# Mapping a minibinder interface on a DUF3006 protein

The target was a DUF3006 domain-containing protein from Cytobacillus horneckiae, possibly just one domain of it. The site combined a surface of beta strands with a neighbouring helical stretch, and the binder was a 65-residue, three-helix minibinder.

Target sequence: MYSAYFDRKEGNQAVILIESLKKQITVHAEKLPEDCFPGTWLKIELQDGQPSHIHIDKDKTEKEQAKTAGLLAKLQSKKGKSNYKK

Starting binder: MSVFRNYMFIREVLPALGGFNRDIYRRARDVLQRFMNGEISEEEAKDQFADLIDELEDLIARENQ

This is the structural model for those sequences.
Amino acid sequence: MYSAYFDRKEGNQAVILIESLKKQITVHAEKLPEDCFPGTWLKIELQDGQPSHIHIDKDKTEKEQAKTAGLLAKLQSKKGKSNYKK
Amino acid sequence: MSVFRNYMFIREVLPALGGFNRDIYRRARDVLQRFMNGEISEEEAKDQFADLIDELEDLIARENQ
């Protein structure tokens, strides 16, 4: 099982990033689980370098979204923005 | 942050900042591709992402005005 990131759709192909392998792969969009959007984290199984099973990783998707929100808040605070109007 | 995490951060915040038509998105994808292809080192990729993050900060500042 590899942790993977659904990056974008190009036509009927989904571009998937696999950080542990330092590469991207493409899969047919119809092979993706229901309710899968760009930004969704996945668990994928590879067989002979090809995806054989693809599942949504809901916990990682939520955790990574929280990390992104935290980093964005830090950037907004660093620039001395509306948070400071007090 | 790793090279992939720098890319994902930029990609995840762009919908709130004018979307994927922005040049910063194209450049972020290019940096990641060159890193994956071995054309640039991890340190070079991180340096280039640092520049893109600085530009992202400027976009965020303008959107809050």
């Amino acid at each position: 099982m590899y942790s993977a990131y659904f990056d974008r759709k190009e036509g009927n192909q989904a571009v998937i990033l696999i950080e542990s392998l330092k590469k991207q792969i493409t899969v047919h969009a119809e092979k993706l689980p229901e309710d899968c959007f760009p930004g969704t984290w996945l668990k994928i199984e590879l067989q002979d370098g090809q995806p054989s099973h693809i599942h949504i990783d809901k916990d990682k998707t939520e955790k990574e979204q929280a990390k992104t929100a935290g980093l964005l808040a830090k950037l907004q605070s660093k620039k001395g923005k509306s948070n400071y109007k007090k | 942050m790793s090279v992939f995490r720098n890319y994902m951060f930029i990609r995840e915040v762009l919908p709130a900042l004018g979307g994927f038509n922005r040049d910063i998105y194209r450049r972020a994808r290019d940096v990641l591709q060159r890193f994956m292809n071995g054309e640039i080192s991890e340190e070079e990729a991180k340096d280039q992402f640092a520049d893109l993050i600085d530009e992202l900060e400027d976009l965020i500042a303008r959107e809050n005005q």

Nothing was measured in a lab: every structure and outcome here was computed. In each step, a script mutated the binder, and the variant was compared with the baseline, the best design so far.

## The first helix and its flanking contacts

The first step changed phenylalanine 4 to leucine, glutamate 12 to leucine and leucine 32 to phenylalanine. It ranked far worse, with no reliable binding pose. Phe4 had rested against target Leu17, Glu19 and Lys22, and Leu32 against Leu17. Glu12 had hydrogen-bonded to target Tyr5, which a leucine side chain cannot do.

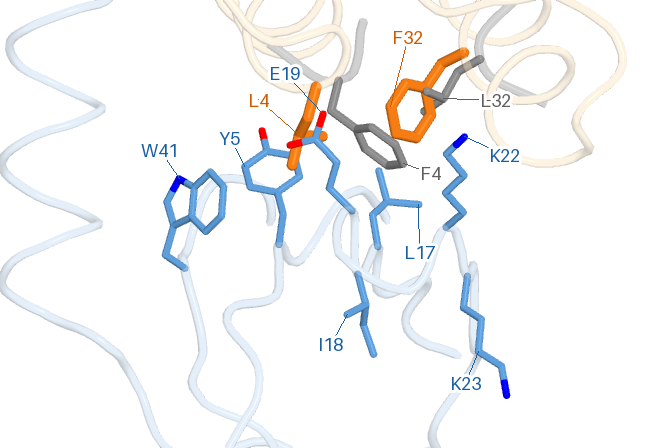
Binder Phe4 to leucine and Leu32 to phenylalanine near target Leu17, Glu19 and Lys22, with old side chains gray, new ones orange and target residues blue. Here and below, any dashes link polar atoms that lie close in one sampled model; a bond that most other predictions lack is treated as absent in the text.

Next came methionine 8 to isoleucine, phenylalanine 9 to methionine, glutamate 12 to glutamine and isoleucine 60 to valine. The ranking hardly moved. Ile8 still met target Tyr5 and Trp41, while Gln12 hydrogen-bonded to Trp41 and Glu64. Those bonds may have offset Met9 keeping only Leu71 from phenylalanine's patch of target Thr68, Leu71, Leu72 and Leu75.

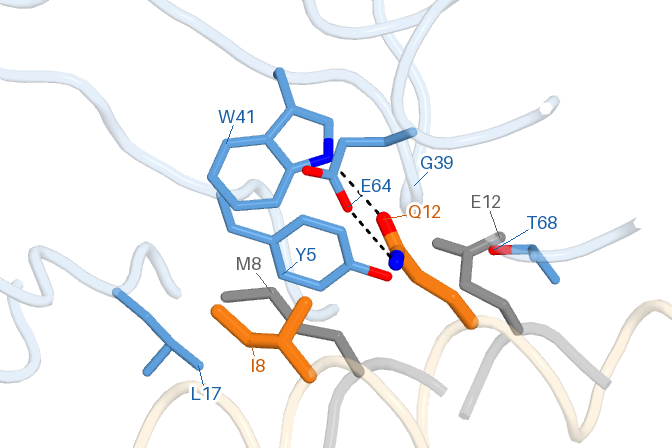
Binder Glu12 to glutamine and Met8 to isoleucine beside target Tyr5, Trp41, Glu64 and Thr68.

Step 3 combined phenylalanine 9 to methionine, tyrosine 25 to arginine, isoleucine 60 to valine and asparagine 64 to serine, and ranked worse. Met9 again reached only target Leu71, and Val60 moved from Leu72 and Leu75 to Gln76 and Lys79, so thinner hydrophobic coverage may have mattered. Binder Arg29 also lost its salt bridge to target Glu10.

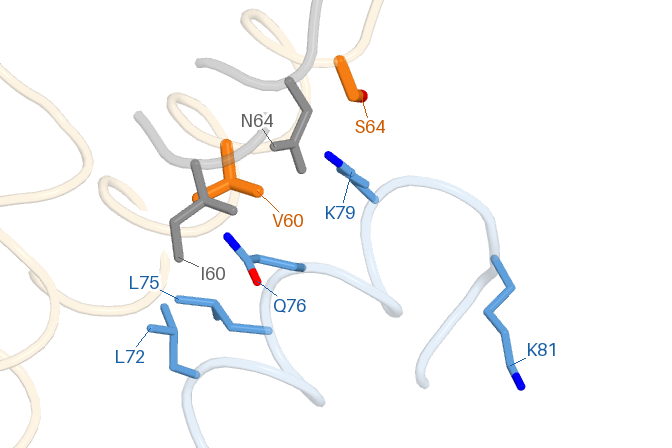
Binder Ile60 to valine and Asn64 to serine near target Leu72, Leu75, Gln76 and Lys79.

Changing methionine 8 to tyrosine, glutamate 12 to arginine and methionine 36 to glutamine was expected to hurt badly. No dependable pose emerged. Two bulkier side chains may have crowded target Tyr5, and the methionine lying along target Lys22, Lys23 and Gln24 was gone.

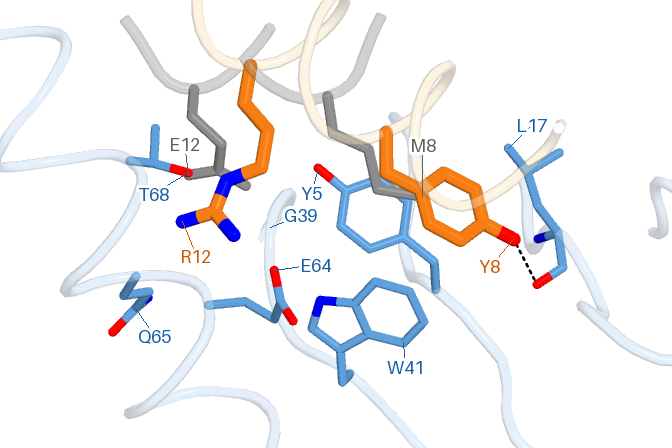
Binder Met8 to tyrosine and Glu12 to arginine around target Tyr5, Trp41 and Thr68.

Step 5 took phenylalanine 4 to leucine, glutamate 12 to asparagine and glutamate 57 to aspartate. This ranked far worse. Asn12 kept the hydrogen bond to target Tyr5, and Asp57 traded a salt bridge with Lys78 for one with Lys79, leaving Leu75. Leu4 only grazed the ring's former partners, suggesting that it filled the space poorly.

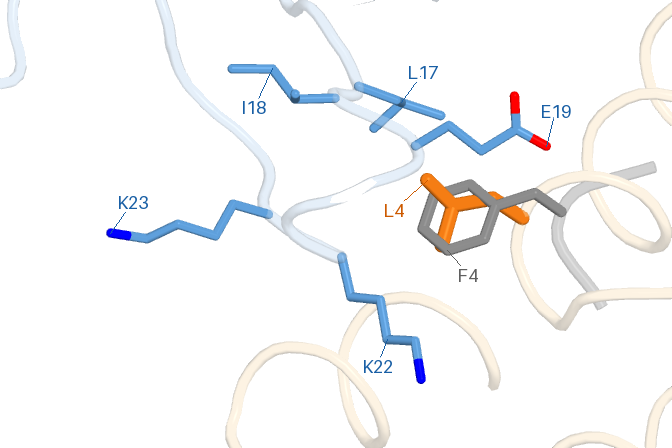
Binder Phe4 to leucine against target Leu17, Glu19 and Lys22.

## The strand face around target Tyr5 and Asp7

With arginine 11 to isoleucine, arginine 29 to isoleucine, leucine 32 to methionine and phenylalanine 35 to isoleucine, the design ranked worse. Removing the arginines erased salt bridges to target Asp7 and Glu10. Met32 only brushed target Leu17, and Ile35 lost touch with Lys22. Hydrophobic side chains seemed a poor trade beside those acidic residues.

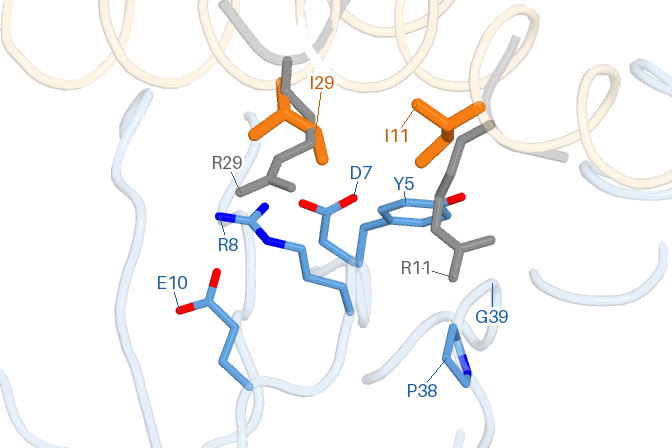
Binder Arg11 and Arg29, each to isoleucine, near target Asp7, Arg8 and Glu10.

Step 7 introduced arginine 5 to lysine, methionine 8 to glutamine, valine 13 to leucine and leucine 56 to aspartate. It ranked much worse and gave no trustworthy pose. Arg5 had bridged target Glu19 and Glu64, which the shorter lysine might struggle to span. Aspartate also put a charge near hydrophobic target Leu75.

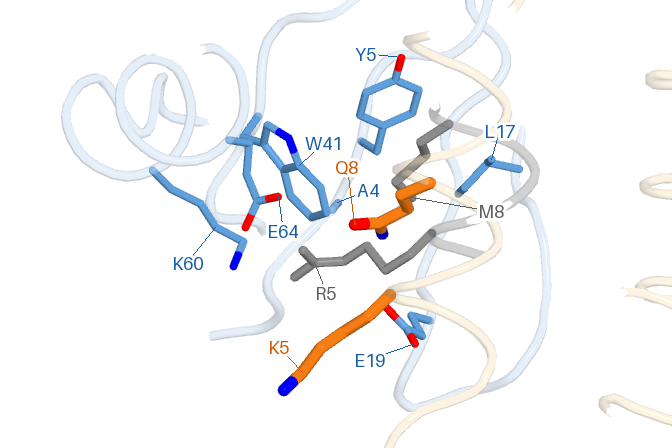
Binder Arg5 to lysine and Met8 to glutamine, laid onto the earlier pose, near target Glu19, Trp41 and Glu64.

Phenylalanine 4 to methionine, methionine 8 to glutamine, phenylalanine 9 to methionine and glutamate 57 to lysine followed. Together they were expected to hurt severely, and the pose was uncertain. The binder had given up rings against both the target's strands and its helix, perhaps too much shape to lose at once.

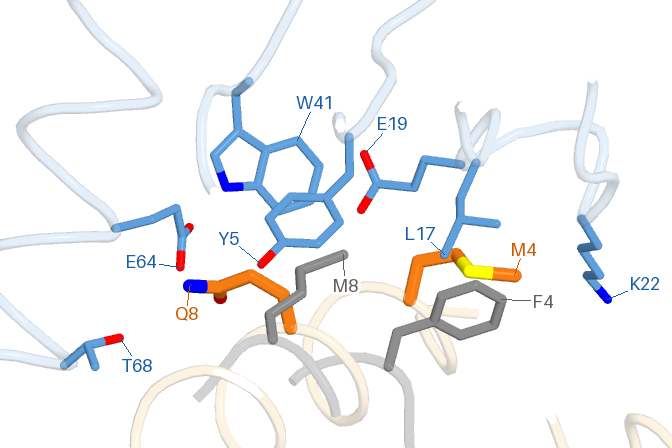
Binder Phe4 to methionine and Met8 to glutamine near target Tyr5, Leu17, Glu19 and Trp41.

Step 9 made methionine 8 to isoleucine, glutamate 12 to glutamine, glutamate 57 to phenylalanine and isoleucine 60 to leucine. It ranked about level with the baseline. Ile8 preserved the contacts with target Tyr5 and Trp41, and Gln12 the hydrogen bond to Tyr5. Phe57 covered target Leu75 and Leu60 covered Leu72. The lost salt bridge to Lys78 appeared dispensable.

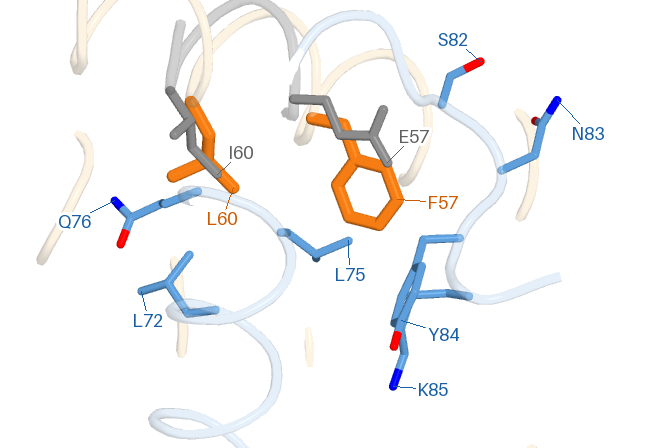
Binder Glu57 to phenylalanine and Ile60 to leucine beside target Leu72, Leu75 and Gln76.

The next set was arginine 5 to methionine, tyrosine 7 to arginine, glutamate 57 to aspartate and asparagine 64 to tyrosine. It ranked far worse, without a credible pose. Methionine could not replace Arg5's salt bridges, and the ring that had touched target Leu17 while hydrogen-bonding to Asp7 was gone. Either loss could have contributed.

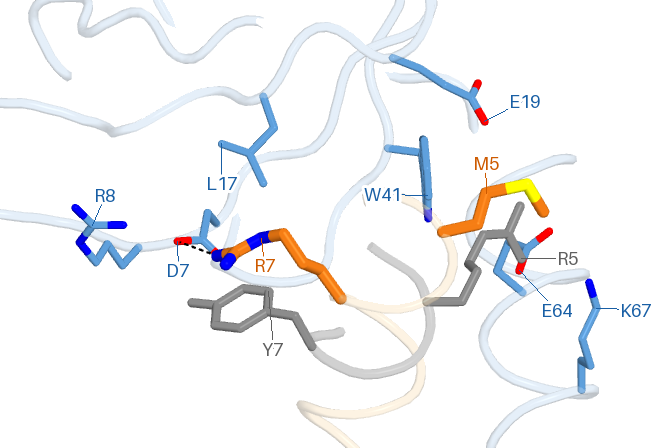
Binder Tyr7 to arginine and Arg5 to methionine near target Asp7, Leu17, Glu19 and Glu64.

In step 11, tyrosine 7 to phenylalanine, arginine 11 to lysine and phenylalanine 35 to isoleucine were expected to hurt greatly. Lys11 retained both the salt bridge and the backbone hydrogen bond to target Asp7. Phe7, lacking a hydroxyl, lost its own bond to Asp7. Ile35 disengaged from target Lys22, and binder Arg29 no longer paired with Glu10.

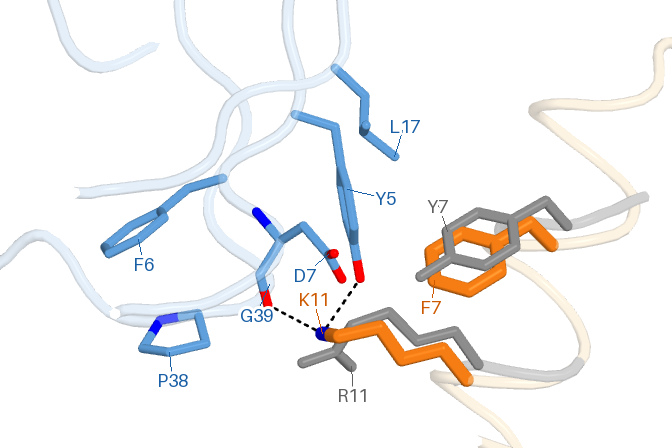
Binder Arg11 to lysine and Tyr7 to phenylalanine beside target Tyr5, Asp7 and Leu17.

## The target's Lys22 edge and Leu75 patch

Step 12 brought phenylalanine 4 to valine, phenylalanine 35 to leucine, isoleucine 53 to valine and glutamate 57 to phenylalanine. The variant ranked worse. Val4 and Leu35 both lost target Lys22, whose long carbon chain can lie against an aromatic ring. New contacts from Val53 to target Tyr84 and Phe57 to Ser82 apparently did not compensate.

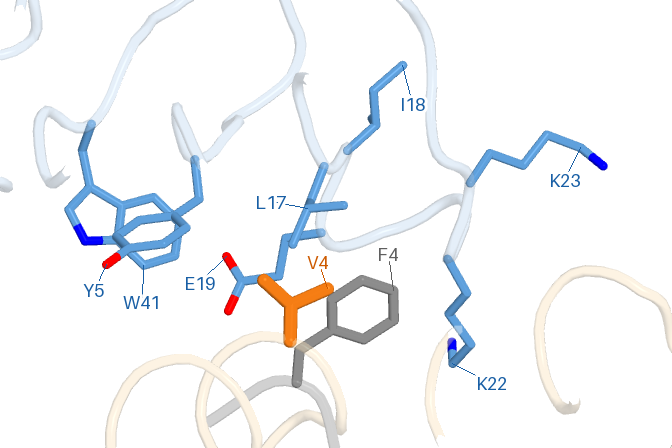
Binder Phe4 to valine near target Leu17, Glu19 and Lys22.

Arginine 11 to lysine, tyrosine 25 to valine and glutamate 57 to lysine left the ranking essentially unchanged. Lys11 again held target Asp7, and Lys57 still touched Leu75 despite the reversed charge. Binder Arg29 lost target Glu10 here too, which pointed to the mutations at 7 or 35 as likelier causes of the drop in step 11.

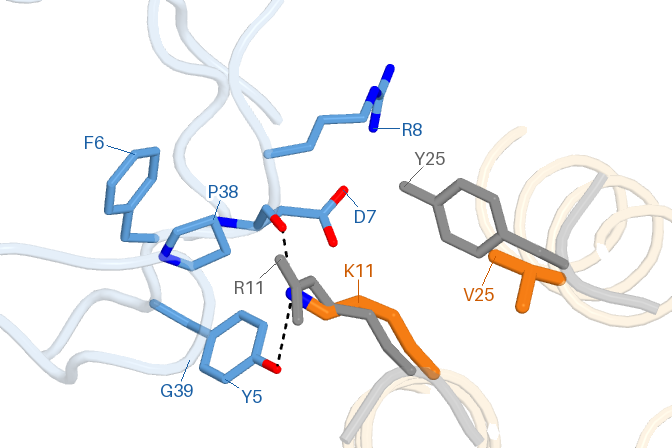
Binder Arg11 to lysine and Tyr25 to valine near target Tyr5, Asp7 and Arg8.

Step 14 changed leucine 32 to lysine, leucine 56 to isoleucine and isoleucine 60 to leucine, and was expected to hurt. Lys32 kept target Leu17 and hydrogen-bonded to Gln24, but sat near the target's positively charged Arg8, a possible repulsion. Leu60 merely skimmed target Leu72 and Leu75.

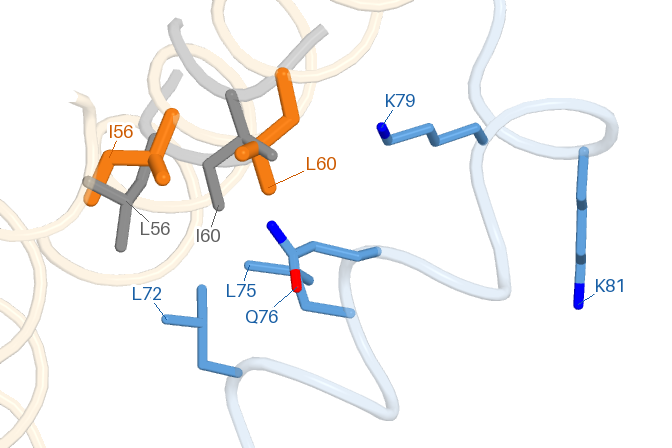
Binder Ile60 to leucine and Leu56 to isoleucine beside target Leu72, Leu75 and Gln76.

Then came methionine 36 to isoleucine, glutamate 57 to alanine and asparagine 64 to serine. This ranked better, and all three mutations entered the baseline. Ile36 kept target Lys22 and Lys23 but not Gln24, Ala57 kept only Leu75, and Ser64 had no stable partner. These reduced contacts did not explain the gain.

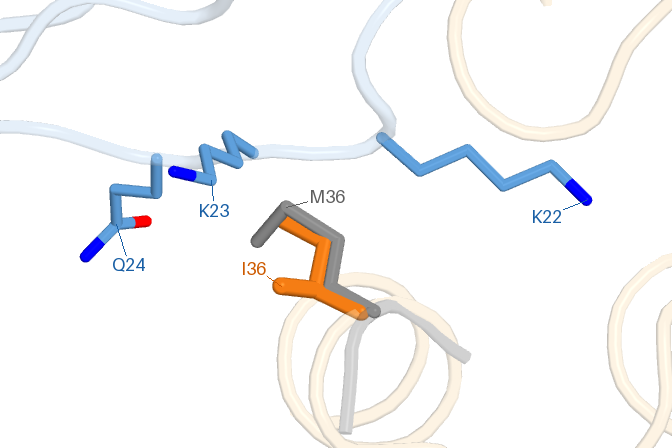
Binder Met36 to isoleucine beside target Lys22, Lys23 and Gln24.

## Around target Glu19, Trp41 and Glu64

Step 16 applied phenylalanine 4 to valine, arginine 11 to alanine and isoleucine 60 to histidine. It ranked far worse, and no convincing pose remained. Alanine could not supply the charge that had paired with target Asp7, and valine offered Leu17, Glu19 and Lys22 less surface than the ring had.

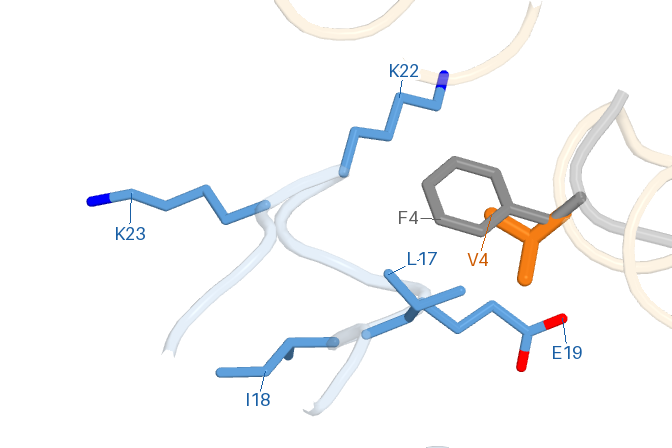
Binder Phe4 to valine among target Leu17, Glu19, Lys22 and Lys23.

Step 17 combined methionine 8 to arginine, alanine 16 to arginine, glycine 19 to proline and isoleucine 60 to valine. It was expected to help and became the baseline. Binder Arg8 kept methionine's contacts with target Tyr5 and Trp41 and added salt bridges to Glu19 and Glu64, taking over that role from binder Arg5. Its long stem and charged tip plausibly suited this mixed surface, though the mutation was never tested alone. Val60 touched target Leu72 as well as Gln76, Arg16 grazed Leu72, and Pro19 made no lasting contact.

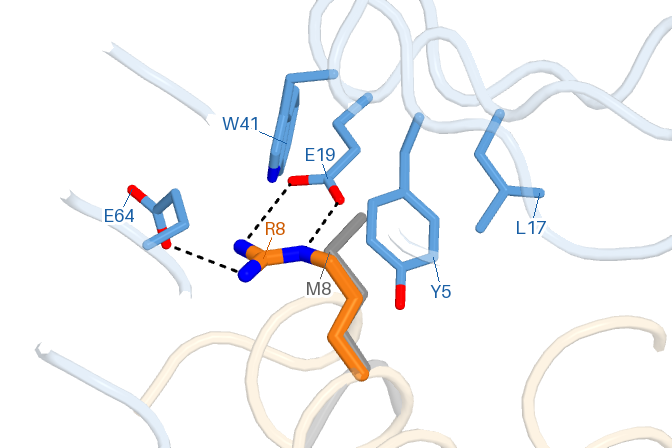
Binder Met8 to arginine among target Tyr5, Glu19, Trp41 and Glu64.

Phenylalanine 4 to serine, arginine 5 to lysine, arginine 8 to aspartate and leucine 32 to lysine came next. The result ranked much worse, with no settled pose. Asp8 would bring negative charge toward target Glu19 and Glu64, where arginine had formed salt bridges. Ser4 and Lys32 also replaced hydrophobic side chains facing the strands.

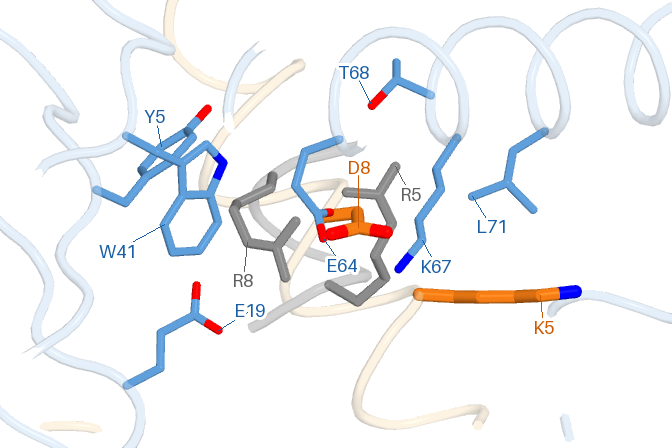
Binder Arg8 to aspartate and Arg5 to lysine, laid onto the earlier pose, near target Glu19, Trp41 and Glu64.

Step 19 changed phenylalanine 4 to tyrosine, arginine 5 to leucine, valine 13 to phenylalanine and aspartate 54 to leucine. These were expected to hurt substantially. Tyr4 kept target Glu19 but lost Lys22, and binder Ile36 lost Lys23. Yet Phe13 still met target Leu72, Leu5 gained Lys67 and Leu71, and Leu54 gained Lys81, so contacts hardly accounted for so large a drop.

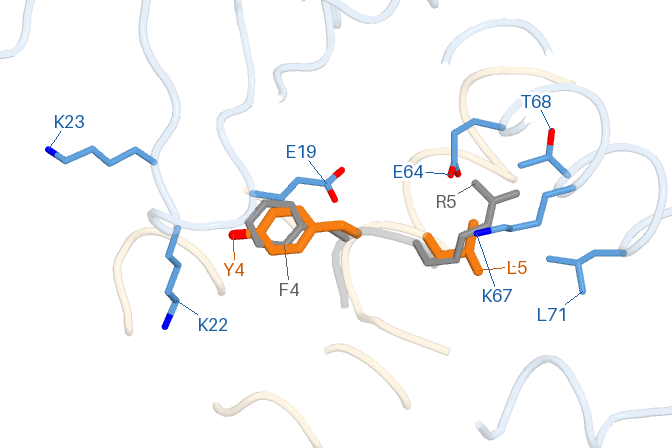
Binder Phe4 to tyrosine and Arg5 to leucine near target Glu19, Lys22, Lys67 and Leu71.

## What the target wants from a binder

The best design came from step 17 and carried the mutations of step 15. It ranked better than the start, with a confidently predicted interface.

Final binder: MSVFRNYRFIREVLPRLGPFNRDIYRRARDVLQRFINGEISEEEAKDQFADLIDELADLVARESQ

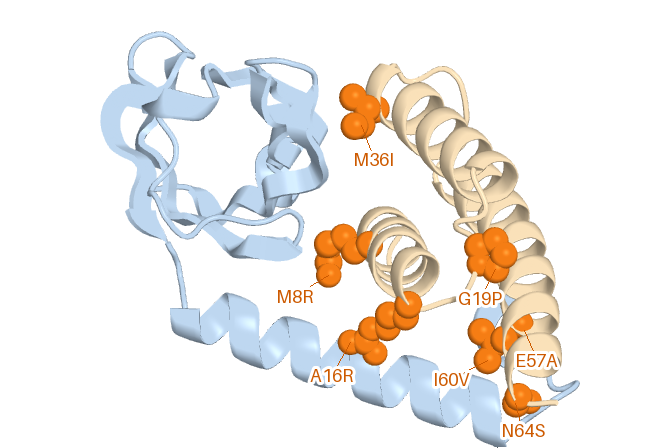
The final complex, with the target pale blue, the binder pale orange and side chains that differ from the start as orange spheres.

The predictions favored an interface carried by the binder's first helix: phenylalanine at 4 against target Glu19 and Lys22, tyrosine at 7 bonding to Asp7, and arginine at 8 lying across Tyr5 and Trp41 to reach Glu19 and Glu64. Position 11 suited arginine or lysine for Asp7, and position 12 glutamate or glutamine beside Tyr5 and Thr68.

Hydrophobic side chains completed the modelled fit. Binder Phe9, Val13, Ala57 and Val60 covered the target's leucine-rich helix, while Leu32, Phe35 and Ile36 met target Leu17, Lys22 and Lys23. Position 57 did not need a salt bridge.

The predictions argued against an acid at 8 or removing the positive charge at 11. Every variant that replaced Phe4, Arg5, Tyr7, Leu32 or Phe35 also ranked worse, although Arg5 ended up with little target contact. Since mutations always came in groups, these preferences remain inferences.